# Fitting a minibinder to a tail assembly chaperone

The surface this binder covers is largely helical and nonpolar, with a few polar and charged side chains among its leucines, alanines and aromatic rings. It belongs to a tail assembly chaperone from Actinomycetaceae, possibly one domain of the full protein.

Target sequence: MTTPNQNTTVLTLATIRKDAPKPAEERTFIFRIAQGKEITFGDALRWTGERALRAKPLIDALTGDGVELGVNQAMKYWLSEEDYAELAAADMSAIDRLTLFKQVVSWATAGLSVGE

Starting binder, 94 residues: GEEEDEEDAEEVAILLLMFLLAVLDFFKVFLKVLSRNIDDPKVIEEAEEYLEKALESMEKKVDELPGEDAPEYKERVHKAIRNLKRLIRARRRR

This is the structural model for those sequences.
Amino acid sequence: MTTPNQNTTVLTLATIRKDAPKPAEERTFIFRIAQGKEITFGDALRWTGERALRAKPLIDALTGDGVELGVNQAMKYWLSEEDYAELAAADMSAIDRLTLFKQVVSWATAGLSVGE
Amino acid sequence: GEEEDEEDAEEVAILLLMFLLAVLDFFKVFLKVLSRNIDDPKVIEEAEEYLEKALESMEKKVDELPGEDAPEYKERVHKAIRNLKRLIRARRRR
């Protein structure tokens, strides 16, 4: 059983590496759509450069398309295919989806604000 | 006028401006990821030019919004655009 704040349980490695530097833990943002239904946003600051470059068409969508479409494209890019399907099926308005996007982005940029 | 749609138009403008503020924050993340993970300065320069072009498009879109709808949001977006342009230029000079 894993806690909501952890990716997986790695019992053997954790035990062996007590005195070694721990692998960096991934920050995640969890949004609970309903009881028992959660989606997870990974930390975009940890995206590979190649993944970030694939987001160039997303930049066009975010600056050229309507709000609802731009938010949906950003969520599709950020989430796993399974989690995006859960979000797309959720009973949420366009404003709800924009509010979620805003909060996820704010969370993602928090480290940048400290580092300026 | 006879337009209840004027109130809807203002509401749509506010929604768009709130969206653009979130997009500008996302662009900061995008720029940071690229700078961390790509060593080729030509690739970084291309991405920065692409981003500046997007910012100019966004600025024009904000300027074309009707009337004096949501002037505080417009000002916040303009400030965010200026700040991000400044960040891009600072990176170019190292």

The binder's helix 1 supplies most of the contacts, while helix 2 lies beside target K56, I59 and D60. Each candidate changes the best design so far and is compared with it. All structures and effects come from computational prediction, and none is measured.

## Helix 1 and the nonpolar face

The F30→N variant's engagement with the target likely fades sharply. Binder F30 rests against target A52, A55 and I59, but with asparagine there is no reliable model of the complex. A small polar amide is probably a poor substitute for a large ring on this nonpolar patch.

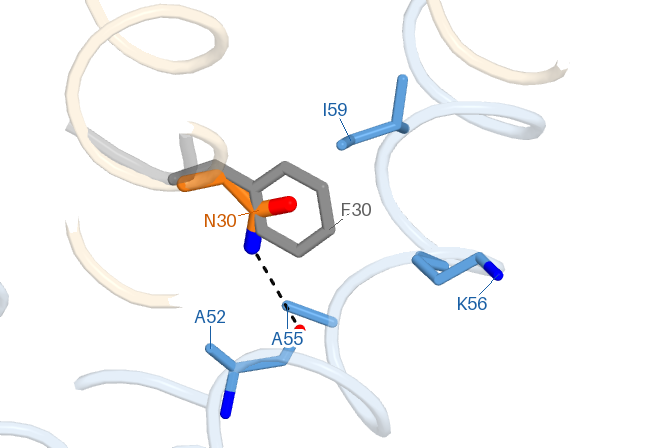
F30→N near target A52, A55, K56 and I59, with the old side chain gray, the new one orange and target residues blue. These views use one predicted model apiece and draw its polar contacts as dashes; only those that persist from model to model count as bonds in the text.

Summary for V29→A: a large predicted setback. Binder V29 nestles against target A44, L45 and T109, and the alanine variant has no dependable placement. Removing two methyl groups plausibly leaves this spot underfilled.

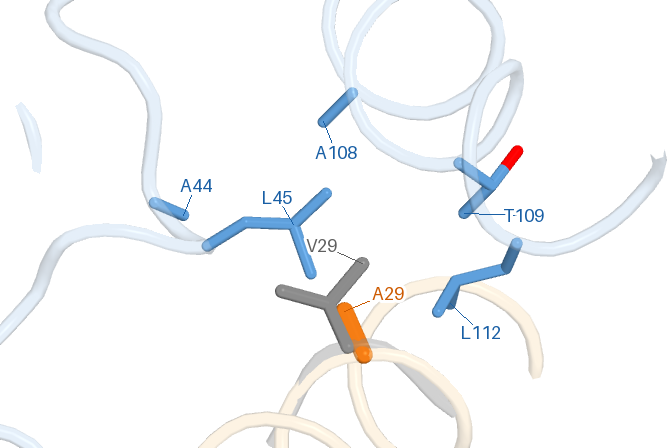
V29→A, laid onto the earlier design's pose, near target A44, L45 and T109.

Let's talk about L15→H. It makes little difference to predicted binding. Binder L15 touches target I95 and L98, whereas histidine keeps no consistent contact, suggesting that this end of the helix contributes little. Leucine stays.

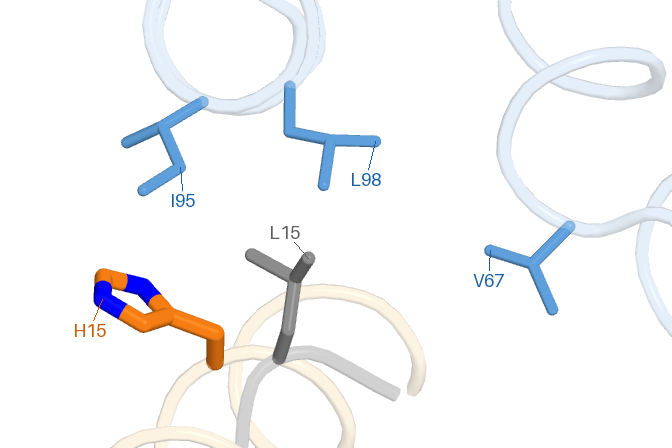
L15→H near target V67, I95 and L98.

Should V29→I be adopted, the target is expected to be held more tightly. Isoleucine retains target A44, L45 and T109 and also reaches A108. Elsewhere, binder F30 gains contact with target K56, while binder Y50 loses a hydrogen bond to that residue's backbone. Taken with the alanine result, this suggests that position 29 rewards fuller nonpolar packing. The candidate becomes the best design so far.

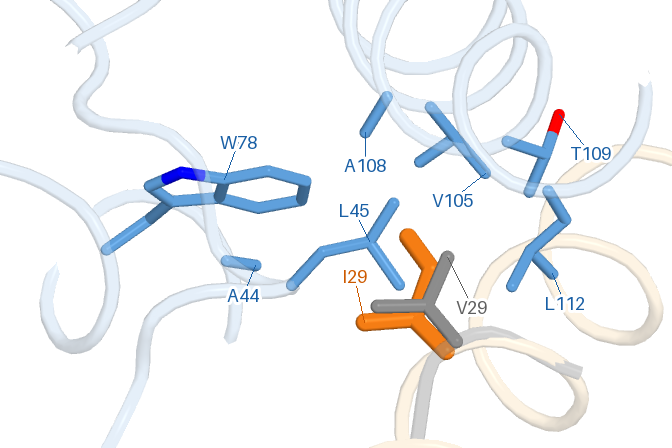
V29→I among target A44, L45, A108 and T109.

## The stretch from K56 to T63

The F27→L variant's grip on the target likely weakens greatly. Binder F27 spans target I59 and T63, while leucine reaches only I59. Binder I29 and F30 also lose their recently gained contacts. Being nonpolar is apparently not enough here, and the ring's reach may matter too.

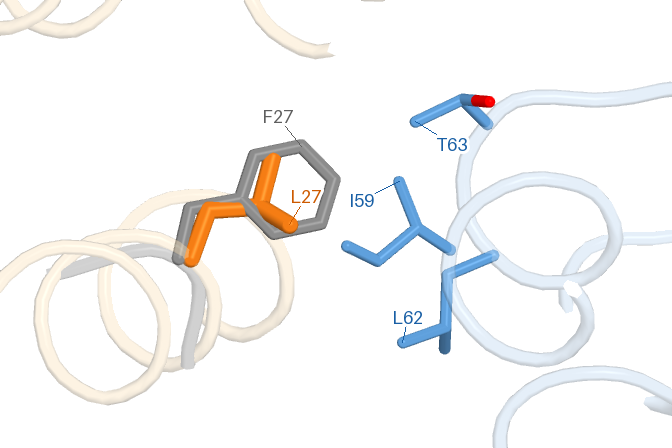
F27→L beside target I59, L62 and T63.

Summary for A54→E: a major setback in the prediction. Binder A54 only grazes target I59 and T63. Glutamate leans on T63 and hydrogen-bonds to it, but also brings a negative charge close to target D60. Repulsion may outweigh the new bond, and lost contacts at binder F26, F30 and Y50 could add to the cost.

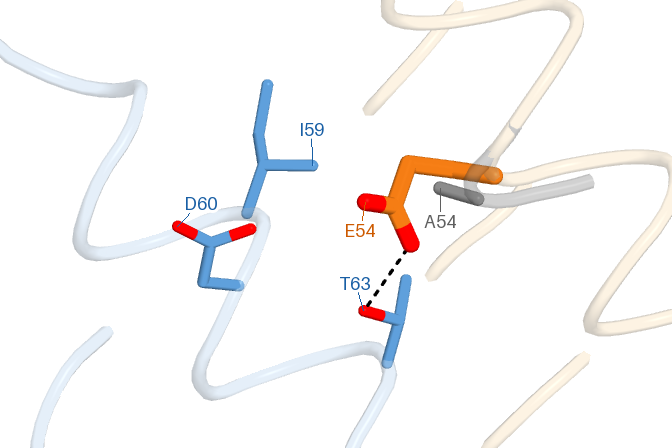
A54→E near target I59, D60 and T63.

Let's talk about F27→H. It badly hurts predicted binding. Phenylalanine's contacts with target I59 and T63 give way to a complex that cannot be modelled with confidence. Histidine is a ring, but a smaller and more polar one. With the leucine result, this points to a need for both size and nonpolar character.

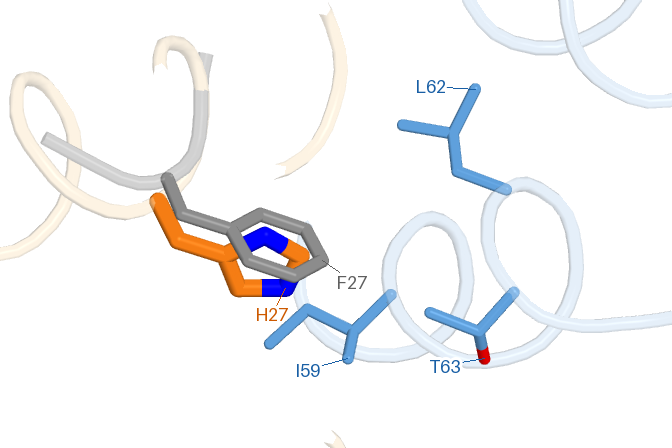
F27→H, laid onto the earlier design's pose, beside target I59, L62 and T63.

With Y50→H, the model expects the target to be held more tightly. Both side chains lie against target K56, I59 and D60, and both hydrogen-bond to D60, so the contacts do not explain the gain. The compact ring may simply fit this partly polar patch better. H50 joins I29 in the best design so far.

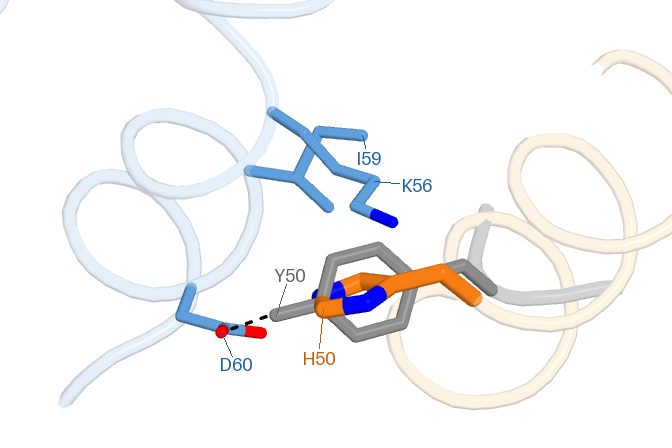
Y50→H beside target K56, I59 and D60.

## Contacts along both helices

With K32→S and V33→I together, engagement likely fades. In the best design so far, binder K32 lies against target L45 and L112 and forms a salt bridge with target E116, whereas serine merely brushes L112. At binder position 33, isoleucine keeps valine's contacts with target W47 and A52 but loses L45. Both positions thus let go of L45, a plausible cost, though neither change can be blamed alone. Neither is kept.

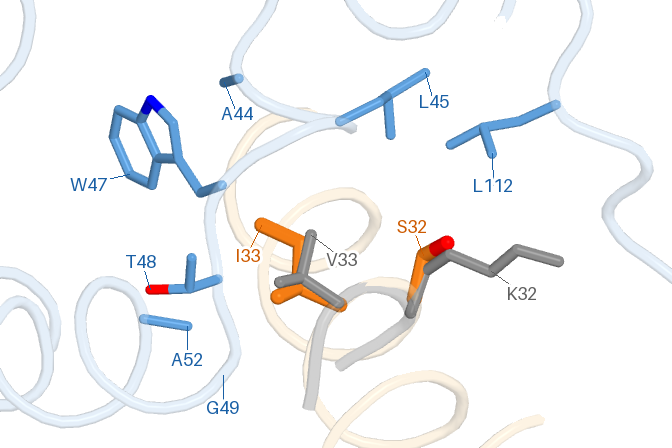
K32→S and V33→I near target L45, W47, A52 and L112.

Summary for H50→N: a steep predicted setback. Asparagine touches only target K56, giving up histidine's contacts with I59 and D60, including the hydrogen bond. Although an amide can donate hydrogen bonds, it seems to lack the reach and flat surface that let tyrosine and histidine cover all three residues.

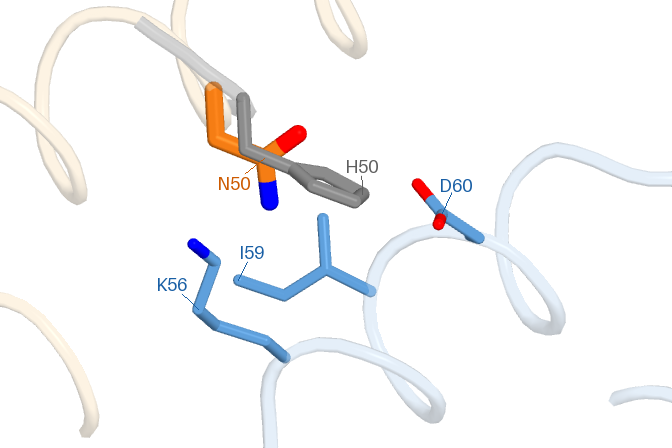
H50→N beside target K56, I59 and D60.

Consider L51→K. It is predicted to hurt binding severely. Binder L51 sits against target I59, and the lysine variant yields no trustworthy arrangement of the two proteins. A charge is probably unwelcome beside that nonpolar side chain, and it might also disturb how the binder's helices fit together.

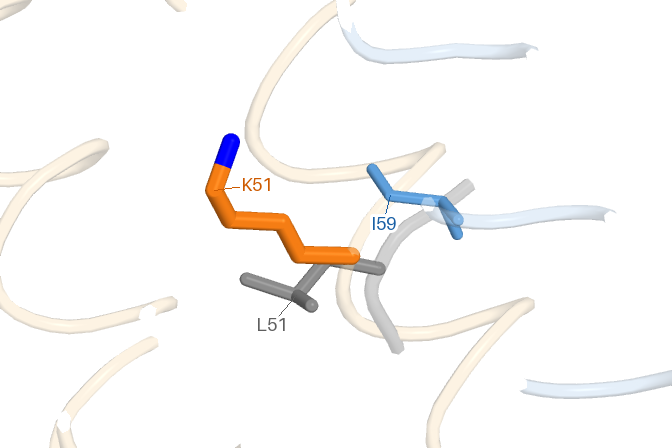
L51→K next to target I59.

Should V23→W and S57→T be adopted, the target is expected to be held far more weakly. Binder V23 touches only target L62, while tryptophan also reaches L58, A61, G70, A74 and F101. At binder position 57, threonine rests on target T63, which serine only skims. Meanwhile, binder F26 loses target L62, and binder F27 shifts from target T63 toward L58 and L62. The bulky tryptophan may displace its neighbours, but the pair does not isolate a cause. More contacts need not mean a better fit.

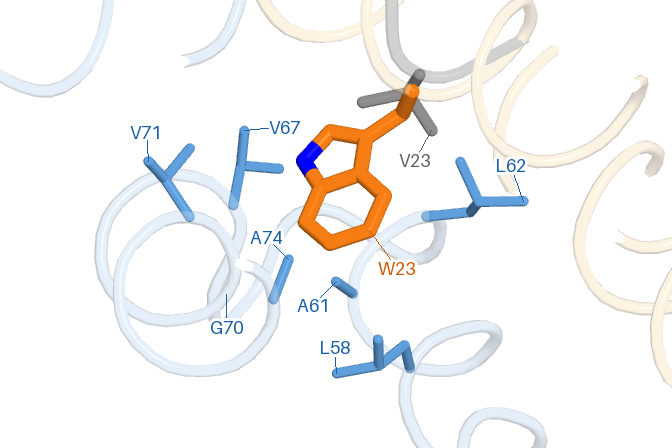
V23→W among target L58, A61, L62, G70 and A74.

With F19→L and L34→P, engagement likely collapses. Binder F19 contacts target L98 at this stage, and binder L34 covers target A52 and L53. The variant has no convincing bound position. Proline lacks the backbone hydrogen that helices use for bonding, which makes it a natural suspect, but losing the ring at 19 may also contribute.

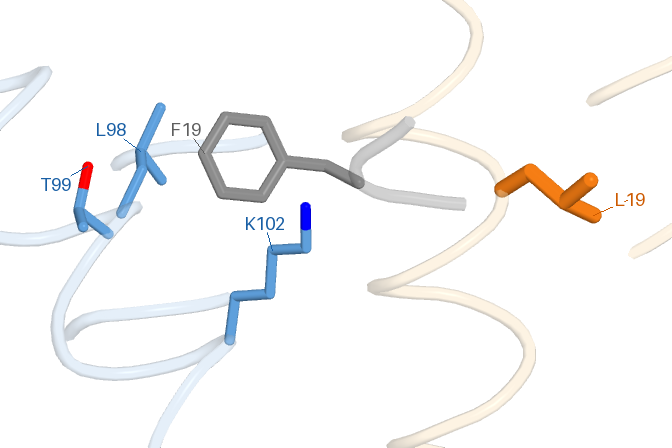
F19→L, laid onto the earlier design's pose, near target L98, T99 and K102.

## The rim of the interface

Summary for S35→N: a neutral change in the prediction. Neither side chain makes lasting contact with the target, so exchanging one small polar group for another probably alters little. Serine stays.

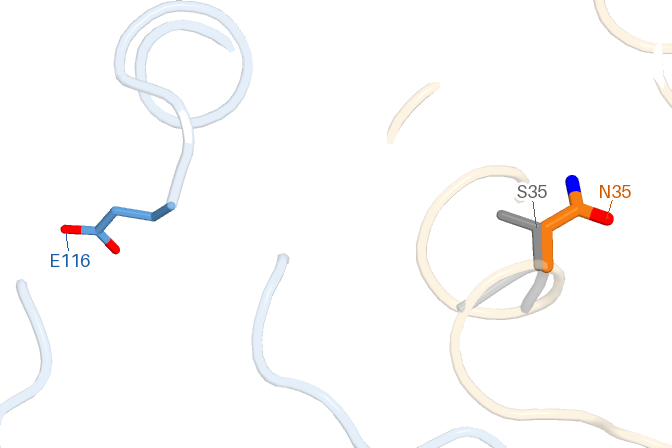
S35→N with target E116 nearby.

Let's talk about K32→H with S57→K. The pair helps predicted binding. Histidine at binder position 32 keeps target L45 and L112 but gives up the salt bridge to E116. Lysine at binder position 57, like serine, hardly meets target T63. Elsewhere, binder F19 gains target G70, F26 gains target F101 and I29 gains target W47, while binder I29 and F30 shed other contacts.

The benefit may come from this resettling, and neither change can claim it alone. The salt bridge does appear dispensable. Both changes enter the best design so far.

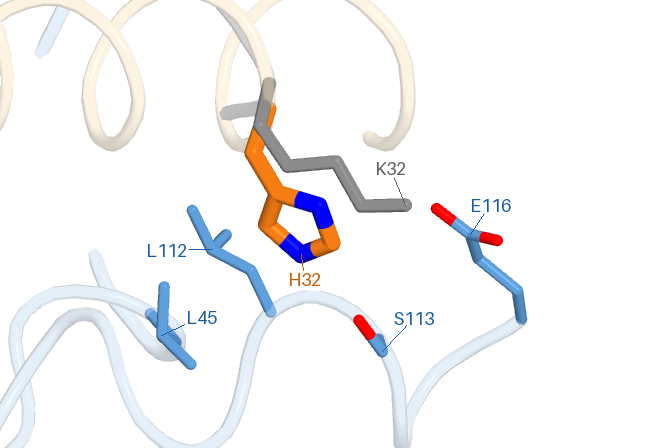
K32→H near target L45, L112, S113 and E116.

Should E52→N be adopted, the target is expected to be held about equally tightly. Binder position 52 has no persistent target contact with either residue, which probably explains why removing its charge matters so little. Glutamate stays.

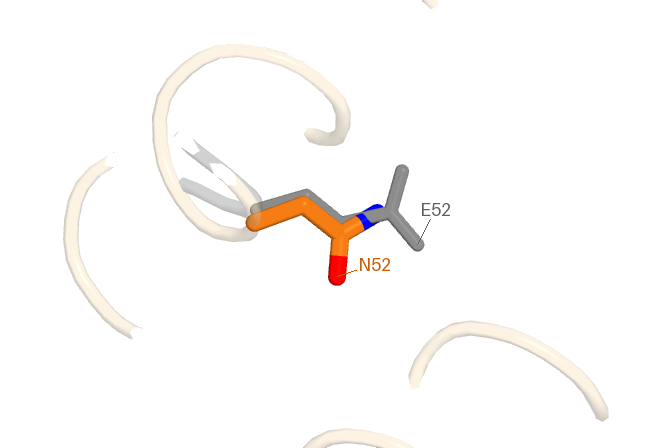
E52→N, with no target residue close enough to be drawn.

With L16→A and H50→F, engagement likely fades. Binder L16 only brushes target V67, and alanine makes no regular contact. At binder position 50, phenylalanine lies against target K56, I59 and D60 but cannot make histidine's hydrogen bond to D60. Asparagine also lacked that bond, so its loss is a plausible cause. However, binder L15 and F19 lose contacts too, and the change at 16 may share responsibility. The pair is set aside.

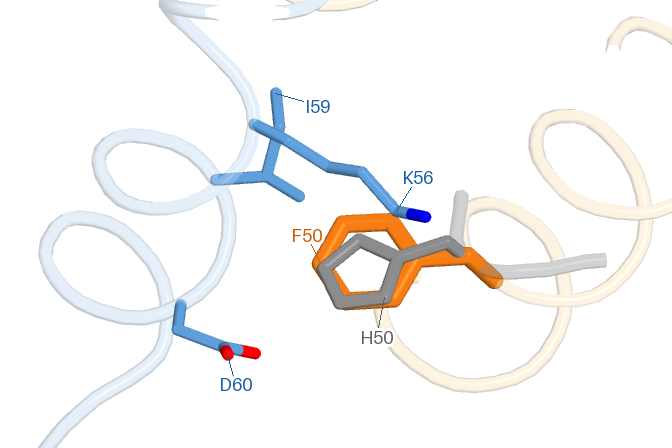
H50→F beside target K56, I59 and D60.

## The assembled interface

The best design overall carries V29→I, K32→H, Y50→H and S57→K. Its predicted binding is far better than that of the start, and its interface is modelled with confidence.

Final binder: GEEEDEEDAEEVAILLLMFLLAVLDFFKIFLHVLSRNIDDPKVIEEAEEHLEKALEKMEKKVDELPGEDAPEYKERVHKAIRNLKRLIRARRRR

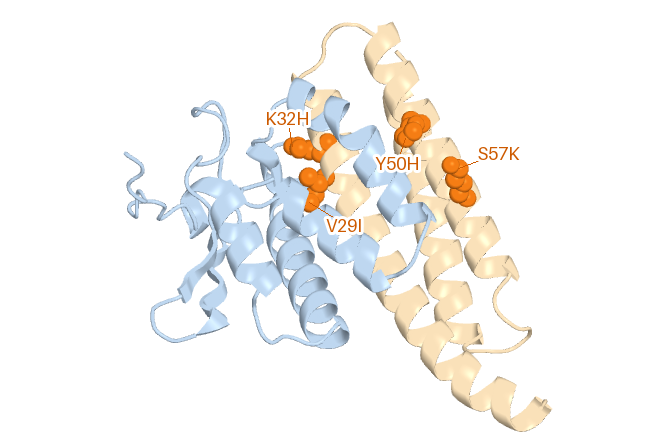
The whole final complex, with the target pale blue, the binder pale orange and side chains that differ from the start as orange spheres.

## What this target wants

The predictions favor a nonpolar face on helix 1, with phenylalanine at binder position 27 against target I59, L62 and T63, and at 30 against target W47, A52, A55, L58 and Y77. Position 29 does best with isoleucine, filling the space by target A44, L45 and T109. Binder F19, A22, V23, F26, V33 and L34 extend this face, though none is tested alone.

On helix 2, the predictions favor leucine at 51 beside target I59 and, at 50, a ring that can hydrogen-bond to target D60, with histidine the best of those tried. Binder H32 and K57 are favored as a pair, while positions 15, 35 and 52 tolerate the changes tried.

The predictions argue against smaller or more polar side chains at 27, 29 and 30, lysine at 51, and a negative charge at 54 near target D60. Tryptophan at 23 and proline at 34 also warrant caution, though each appears only alongside another change.